# Design review of an antibody Fv against an IPT/TIG domain-containing protein

The target was an IPT/TIG domain-containing protein from Bacteroidota. Its site combined strand and loop residues with the C-terminal tail.

Target sequence: MKKTLLLALAGIVFSCSKNDTPAPNPDPGVPGNPVTLRISSVSPEIGDPSATITITGTGFNLNAAANEVKAGNYTAAVKTASATTLVVTLPADMEGGLYDIIVKANNKVATSEDAFLCMRW

Starting Fv: VH: QVQLVQSGSEVKKPGASVKVSCKASGYTFTDYAISWVRQAPGQGLEWMGWILPLKGATKYGNNLQGRVTVTTDTSTATAYMEVRSLTSDDTAVYYCARGQEPFEPGGFAVWGQGTLVTVSS VL: DVVMTQSPLSLPVTLGQPASISCRSSQSLLDSDGNSYLNWFQQRPGQSPRRLIYKASNRDSGVPDRFSGSGSGTTFTLKISRVEAEDVGIYYCMQDKNLPPTFGQGTKVEIK

Here is the predicted structure of the unmutated complex.
């Protein structure tokens, strides 16, 4: 099934730098709305087990421990948090694969589908 | 049956570039990394780099001094390897090889037939 | 880079007799998953490499059972229990635990 752990990838190909692609249409919330929990990007999009990734979005909890972050079924350790940024470390035993990034915060859930490719050398 | 079929031999002069193709069949092209490995006449094997067609993730060997580019064309299931600024030290048989498991570049389970590149003045 | 050292570099053998090739790595190839990331390849004259063994001891599909791999950590052995004429060629060990993957110098197996 899944292969063994190997550190391979950090910084290999384009991270999301200099990409002028327009963001998807904003959430059409109500006027004066509370901030929606949303993931807008994951960087880097490709890494190895134990990689540190940055999740950019809106509506995160300011307390790092109050955010639950998963790559598929793997729980990532939240290192730092702001309302728009989570820095997390993926687990060392993560298998190779293409994973959704899932953030649970403030009783809400946001998912970025196929957001992180784990390469195991 | 998984196959990797490479382009034919090439004769080049120093300073030129060469681009070798590797056409894949019998598996999901996007999910398996292809590595490039070379073998100078009468010498051992040297890894040059790999590419995962999904997201275009790459990694290169340090000994190649930025002279190597690997790419893919998913519409034709073909990987390419280009070496620029050739010298006589680049005379070798160049192989493509596929990893055993999805998202795992190592293992080199399946090999192409090899492409001889001769660099002579 | 991990240095892979094979011995012997030349191995003349008599048909039907066993052959044994040693490979040593400059760093442990044992991973936290319990596997050692050491592969063995056969290169027959004029052909591309063919993988025989992966993760130190697992024989690839279609590889005759006279081939076996053993070892862990830094020291590994490929054995051919009874050499056949088709086994002539150069055998390489390769580690793929660390980037870059690196190969031994090769062991030339020849009859006589």

Numbering is sequential along each chain; binder residues are marked VH or VL, and unmarked residues are the target's. All structures and binding effects were computed, not measured, and may be mistaken.

Initially, CDR-H2 met E45, I46, L98, L117, M119 and W121. CDR-H3 lay against G96, G97, L117 and the tail from M119 to W121, while CDR-L3 touched W121.

## Round 1: VH L to M at position 52, VL K to L at position 97

This pair was modeled and appeared to enhance binding. VH M52 kept leucine's contact with M119 but left L117, and VL L97 only grazed W121, as lysine had. The pose shifted, bringing VH L54 against L117 and letting VH K55 hydrogen-bond to the D114 backbone, which may explain the gain. This became the current lead.

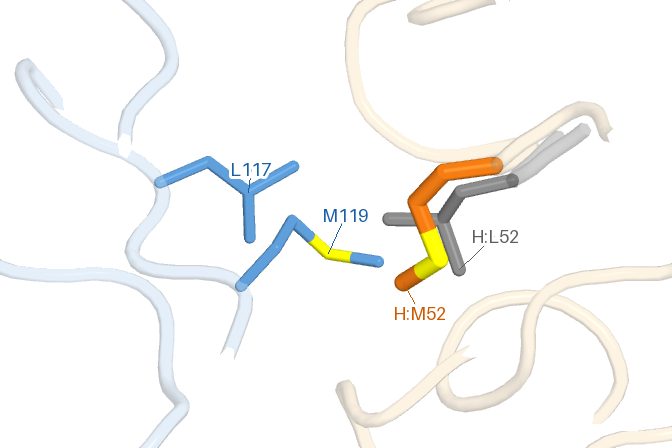
VH L to M at position 52 beside L117 and M119, with the old side chain gray, the new orange and target residues blue. Here and below, any dashes link polar atoms that lie close in one sampled model; a bond that most other predictions lack is treated as absent in the text.

## Round 2: VH A to L at position 57, VH F to V at position 103, VL L to F at position 97

Carrying these mutations, the binder was predicted to attach far less firmly than the current lead, which stayed. No reliable pose emerged. VH F103 had covered G96, G97, L117 and M119, a surface valine probably could not span, and leucine may have crowded I46 where VH A57 had fitted.

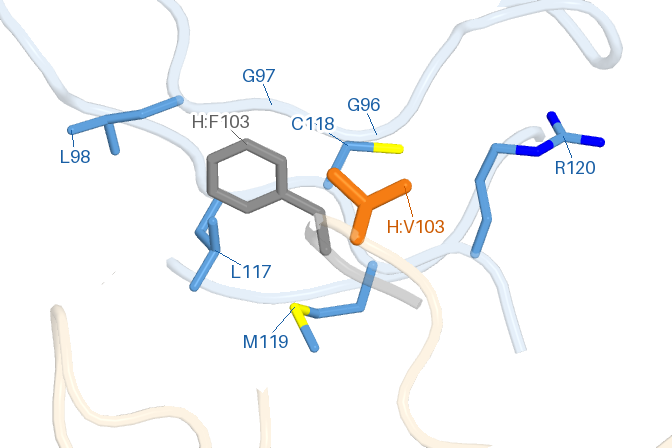
VH F to V at position 103, overlaid on the earlier pose near G96, G97 and L117.

## Round 3: VH A to V at position 57, VH G to S at position 106

On evaluation, this variant was expected to bind more weakly than the current lead and was dropped. Its placement was uncertain. VH A57 had rested on I46 and VH G106 had skimmed W121, so branching beside I46 or reduced loop flexibility could have been responsible.

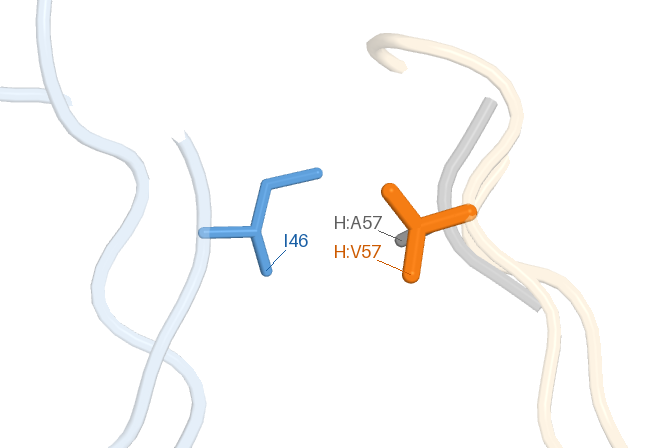
VH A to V at position 57, beside I46.

## Round 4: VH M to Q at position 52, VL P to A at position 101

Modeled together, these mutations appeared to impair binding and were discarded. No dependable pose showed why. Polar glutamine may have suited M119 less than VH M52 had, and alanine offered W121 less surface than VL P101.

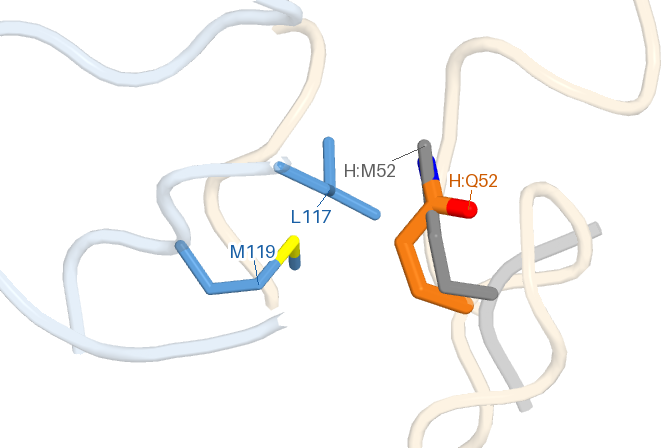
VH M to Q at position 52, near L117 and M119.

## Round 5: VH K to E at position 55, VH F to Q at position 103

With this pair, the binder was predicted to hold far less firmly, and the current lead stood. The pose was unresolved. VH K55 had formed a salt bridge with E45, which glutamate would probably repel, while glutamine removed the VH F103 ring from G96, G97 and L117.

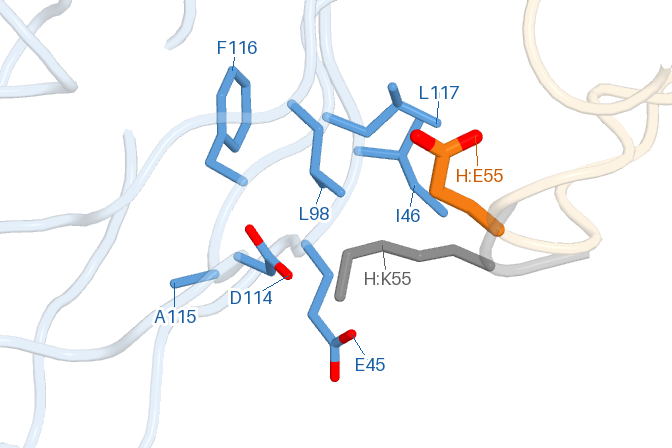
VH K to E at position 55, overlaid on the earlier pose near E45, I46 and D114.

## Round 6: VL L to Q at position 97, VL L to T at position 99

This variant was computed to bind about as strongly as the current lead and was not adopted. In a shifted pose, VL Q97 still grazed W121 and now brushed M1 and K2, while VL T99 largely lost leucine's contact with W121. Neither leucine seemed essential.

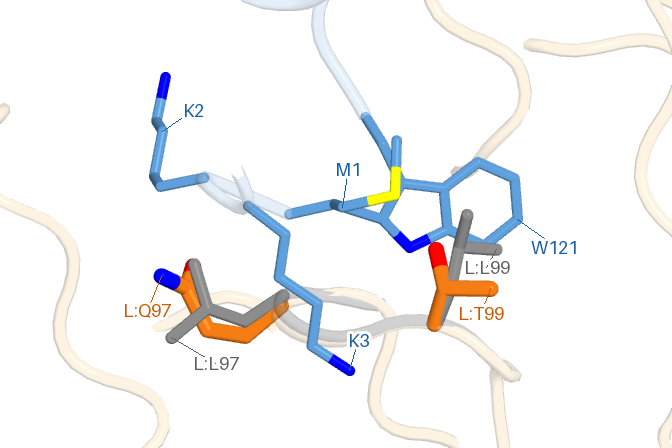
VL L to Q at position 97 and L to T at position 99 near M1, K2 and W121, with the old binder overlaid on the new pose.

## Round 7: VH P to F at position 105, VL D to K at position 31

In the model, this pair appeared to strengthen binding, and both were kept. VH F105 retained proline's contacts with M119 and W121 and added packing and a backbone hydrogen bond with R120. Unlike proline, phenylalanine has a backbone NH to donate.

VL D31 had made no steady contact, whereas VL K31 hydrogen-bonded to the W121 backbone despite the like charge of nearby R120. VH M52 also reached L117, and VH E104 left R120. Either mutation could have driven the gain.

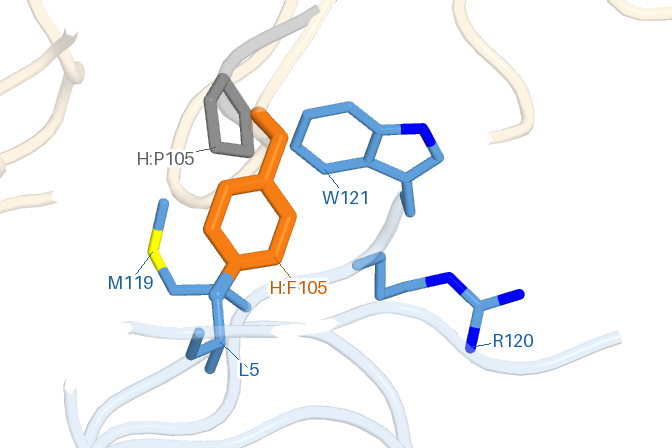
VH P to F at position 105 near M119, R120 and W121, with the old binder overlaid on the new pose.

## Round 8: VH T to F at position 58, VH F to Y at position 103

Carrying both, the binder was expected to attach about as firmly, so the current lead remained. Neither residue at VH position 58 steadily touched the target. VH Y103 left M119 but preserved the G96, G97 and L117 contacts and the R120 backbone bond, while VH E104 regained R120. The hydroxyl seemed tolerated.

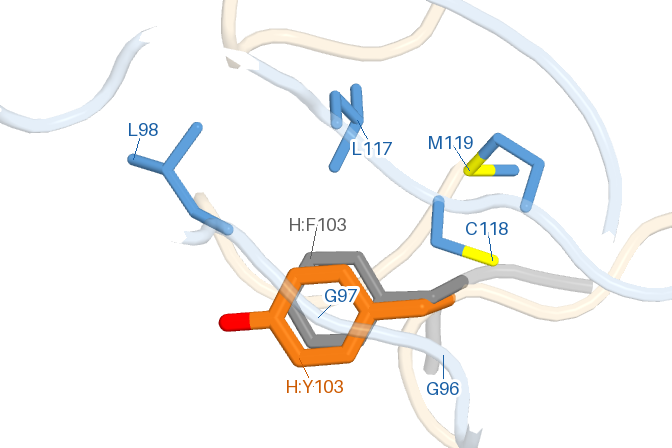
VH F to Y at position 103, beside G96, G97 and L117.

## Round 9: VH L to F at position 54, VH F to M at position 103

Evaluation predicted far weaker binding than the current lead, and the pair was rejected. The variant could not be placed reliably. Flexible methionine may have replaced the flat VH F103 ring poorly, or phenylalanine may have been too bulky where VH L54 had met L98 and L117.

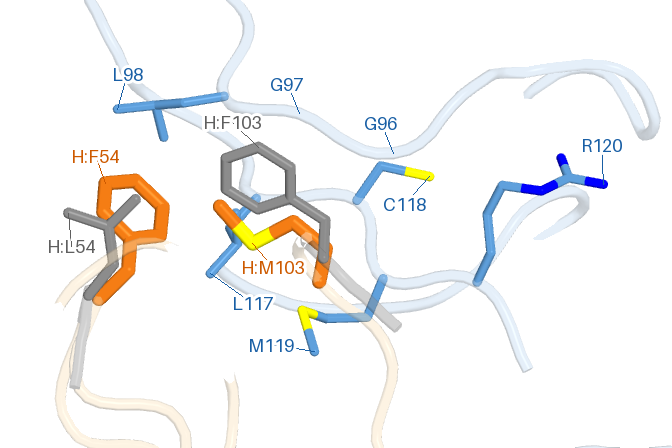
VH L to F at position 54 and F to M at position 103, overlaid on the earlier pose near G97, L98 and L117.

## Round 10: VH G to D at position 56, VH A to G at position 57

These neighboring mutations appeared to improve modeled binding and entered the current lead. VH D56, like glycine before it, made no steady contact, and VH G57 touched I46 less than alanine had. Elsewhere, VL K31 and VL Y37 settled against W121, suggesting an indirect benefit from how the Fv sat.

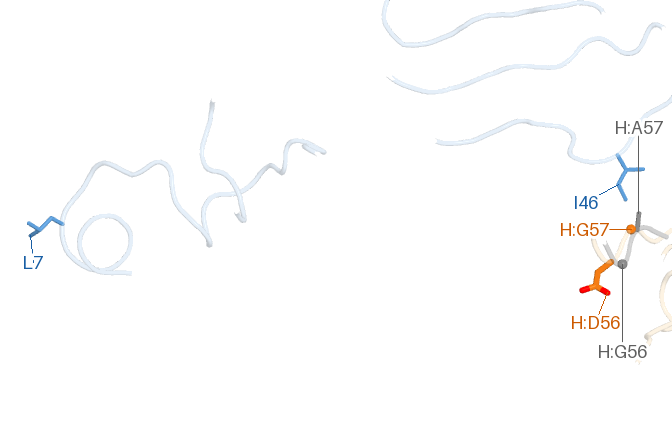
VH G to D at position 56 and A to G at position 57, with L7 and I46.

## Round 11: VH I to F at position 34, VH Q to P at position 100, VH G to D at position 106

With these mutations, the binder was predicted to attach more firmly, and all were carried forward. None of the positions steadily contacted the target before or after. VL K55 gained a hydrogen bond to the W121 backbone, and VH F103 left M119. Loop reshaping was plausible, but the contacts did not establish a cause.

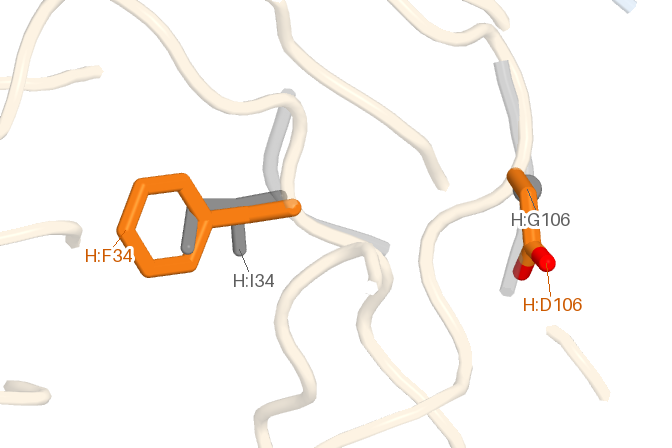
VH I to F at position 34 and G to D at position 106, with no target residue close enough to draw.

## Round 12: VH F to P at position 105, VL K to D at position 31

This reversal of round 7 was computed to bind far more weakly than the current lead and was discarded. The pose shifted, and VH P105 lacked phenylalanine's contacts with D48 and R120, including the backbone bond. VL D31 left W121, as did VL Y37, VL K55 and VL L97, although VH F103 regained M119. The replaced pair apparently organized the grip on the tail.

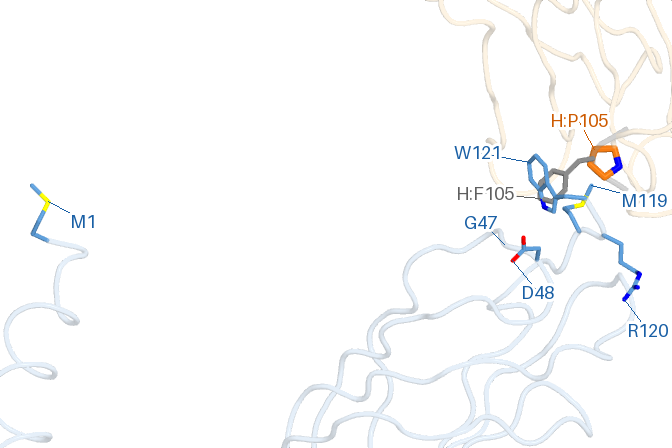
VH F to P at position 105, near D48, M119, R120 and W121.

## Round 13: VH T to K at position 58, VL K to R at position 31

When modeled, this pair appeared to leave binding essentially unaffected and was not kept. VH position 58 still made no steady contact. VL R31 lay against W121 as lysine had and added a salt bridge with D48, whose benefit may have been offset by the cost of shedding water.

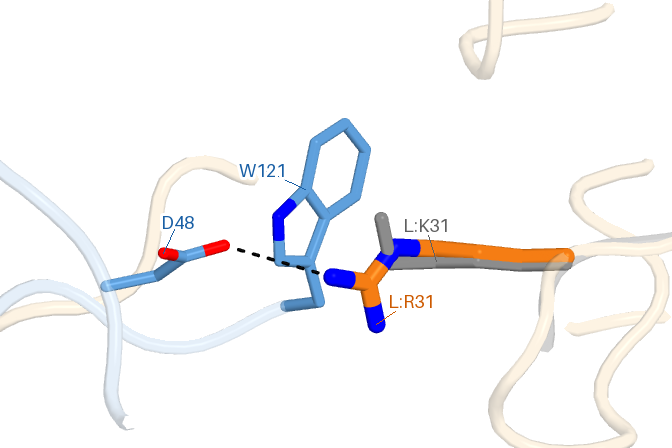
VL K to R at position 31 near D48 and W121, with the old binder overlaid on the new pose.

## Round 14: VH L to G at position 54, VL K to L at position 31, VL K to L at position 55

Bearing these mutations, the binder was expected to attach far less firmly, leaving the current lead in place. No trustworthy pose resulted. Glycine removed the VH L54 side chain from L117. Leucine could not reproduce a lysine side chain's hydrogen bonding, so losing VL K31 and VL K55 probably loosened W121.

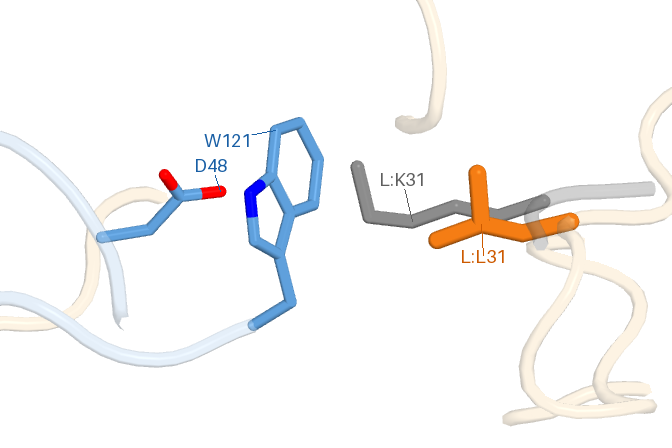
VL K to L at position 31, overlaid on the earlier pose near D48 and W121.

## Round 15: VH G to A at position 57, VH F to W at position 103

On evaluation, this binder was predicted to bind more weakly than the current lead and was set aside. VH W103 kept phenylalanine's contacts, and VH A57 pressed closer to I46 while VH K55 lost it. Extra bulk at either position may have hurt, though the contacts did not settle this.

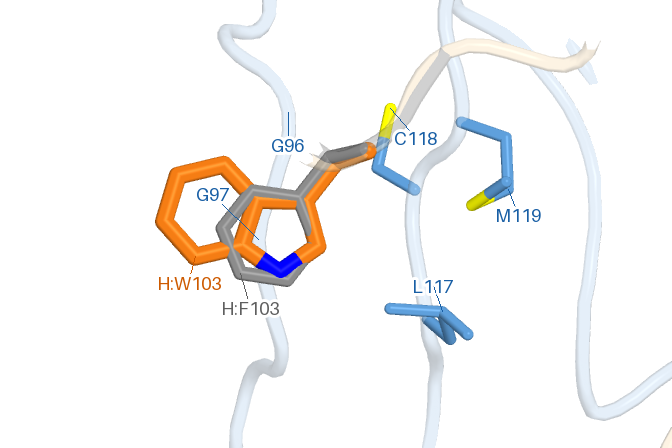
VH F to W at position 103 near G96, G97 and L117, with the old binder overlaid on the new pose.

## The resulting design and the target's preferences

The round 11 design was best overall, with a confidently modeled interface and far stronger predicted binding than the start. It combined the mutations of rounds 1, 7, 10 and 11.

Final Fv: VH: QVQLVQSGSEVKKPGASVKVSCKASGYTFTDYAFSWVRQAPGQGLEWMGWIMPLKDGTKYGNNLQGRVTVTTDTSTATAYMEVRSLTSDDTAVYYCARGPEPFEFDGFAVWGQGTLVTVSS VL: DVVMTQSPLSLPVTLGQPASISCRSSQSLLKSDGNSYLNWFQQRPGQSPRRLIYKASNRDSGVPDRFSGSGSGTTFTLKISRVEAEDVGIYYCMQDLNLPPTFGQGTKVEIK

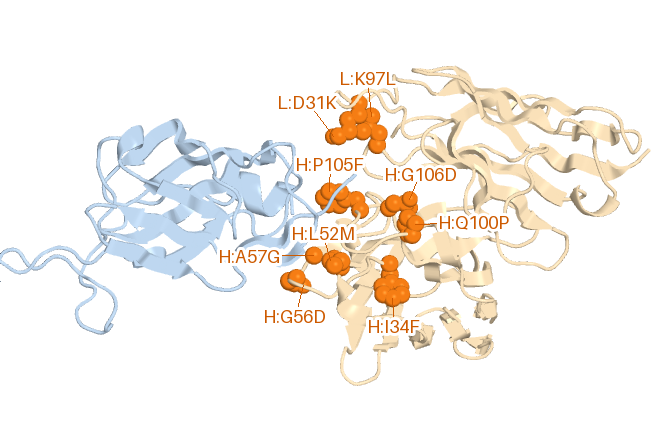
The final complex, with the target pale blue, the binder pale orange and side chains differing from the start as orange spheres.

The predictions favored phenylalanine or tyrosine at VH position 103, over G96, G97 and L117. They also favored VH F105 along the tail, paired with lysine or arginine at VL position 31. Both aromatic positions made backbone bonds to R120, while VL K31, VL Y37, VL K55 and VL L97 surrounded W121. In CDR-H2, the preferred designs placed hydrophobic VH W50, VH M52 and VH L54 across L117 and M119, positive VH K55 opposite E45, and glycine at VH position 57.

The predictions disfavored nonaromatic residues or tryptophan at VH position 103, larger residues at VH position 57, an acid facing E45, replacement of VH L54 by glycine or phenylalanine, and loss of the positive VL side chains around W121. Because every round combined mutations, each single-position preference remains an inference.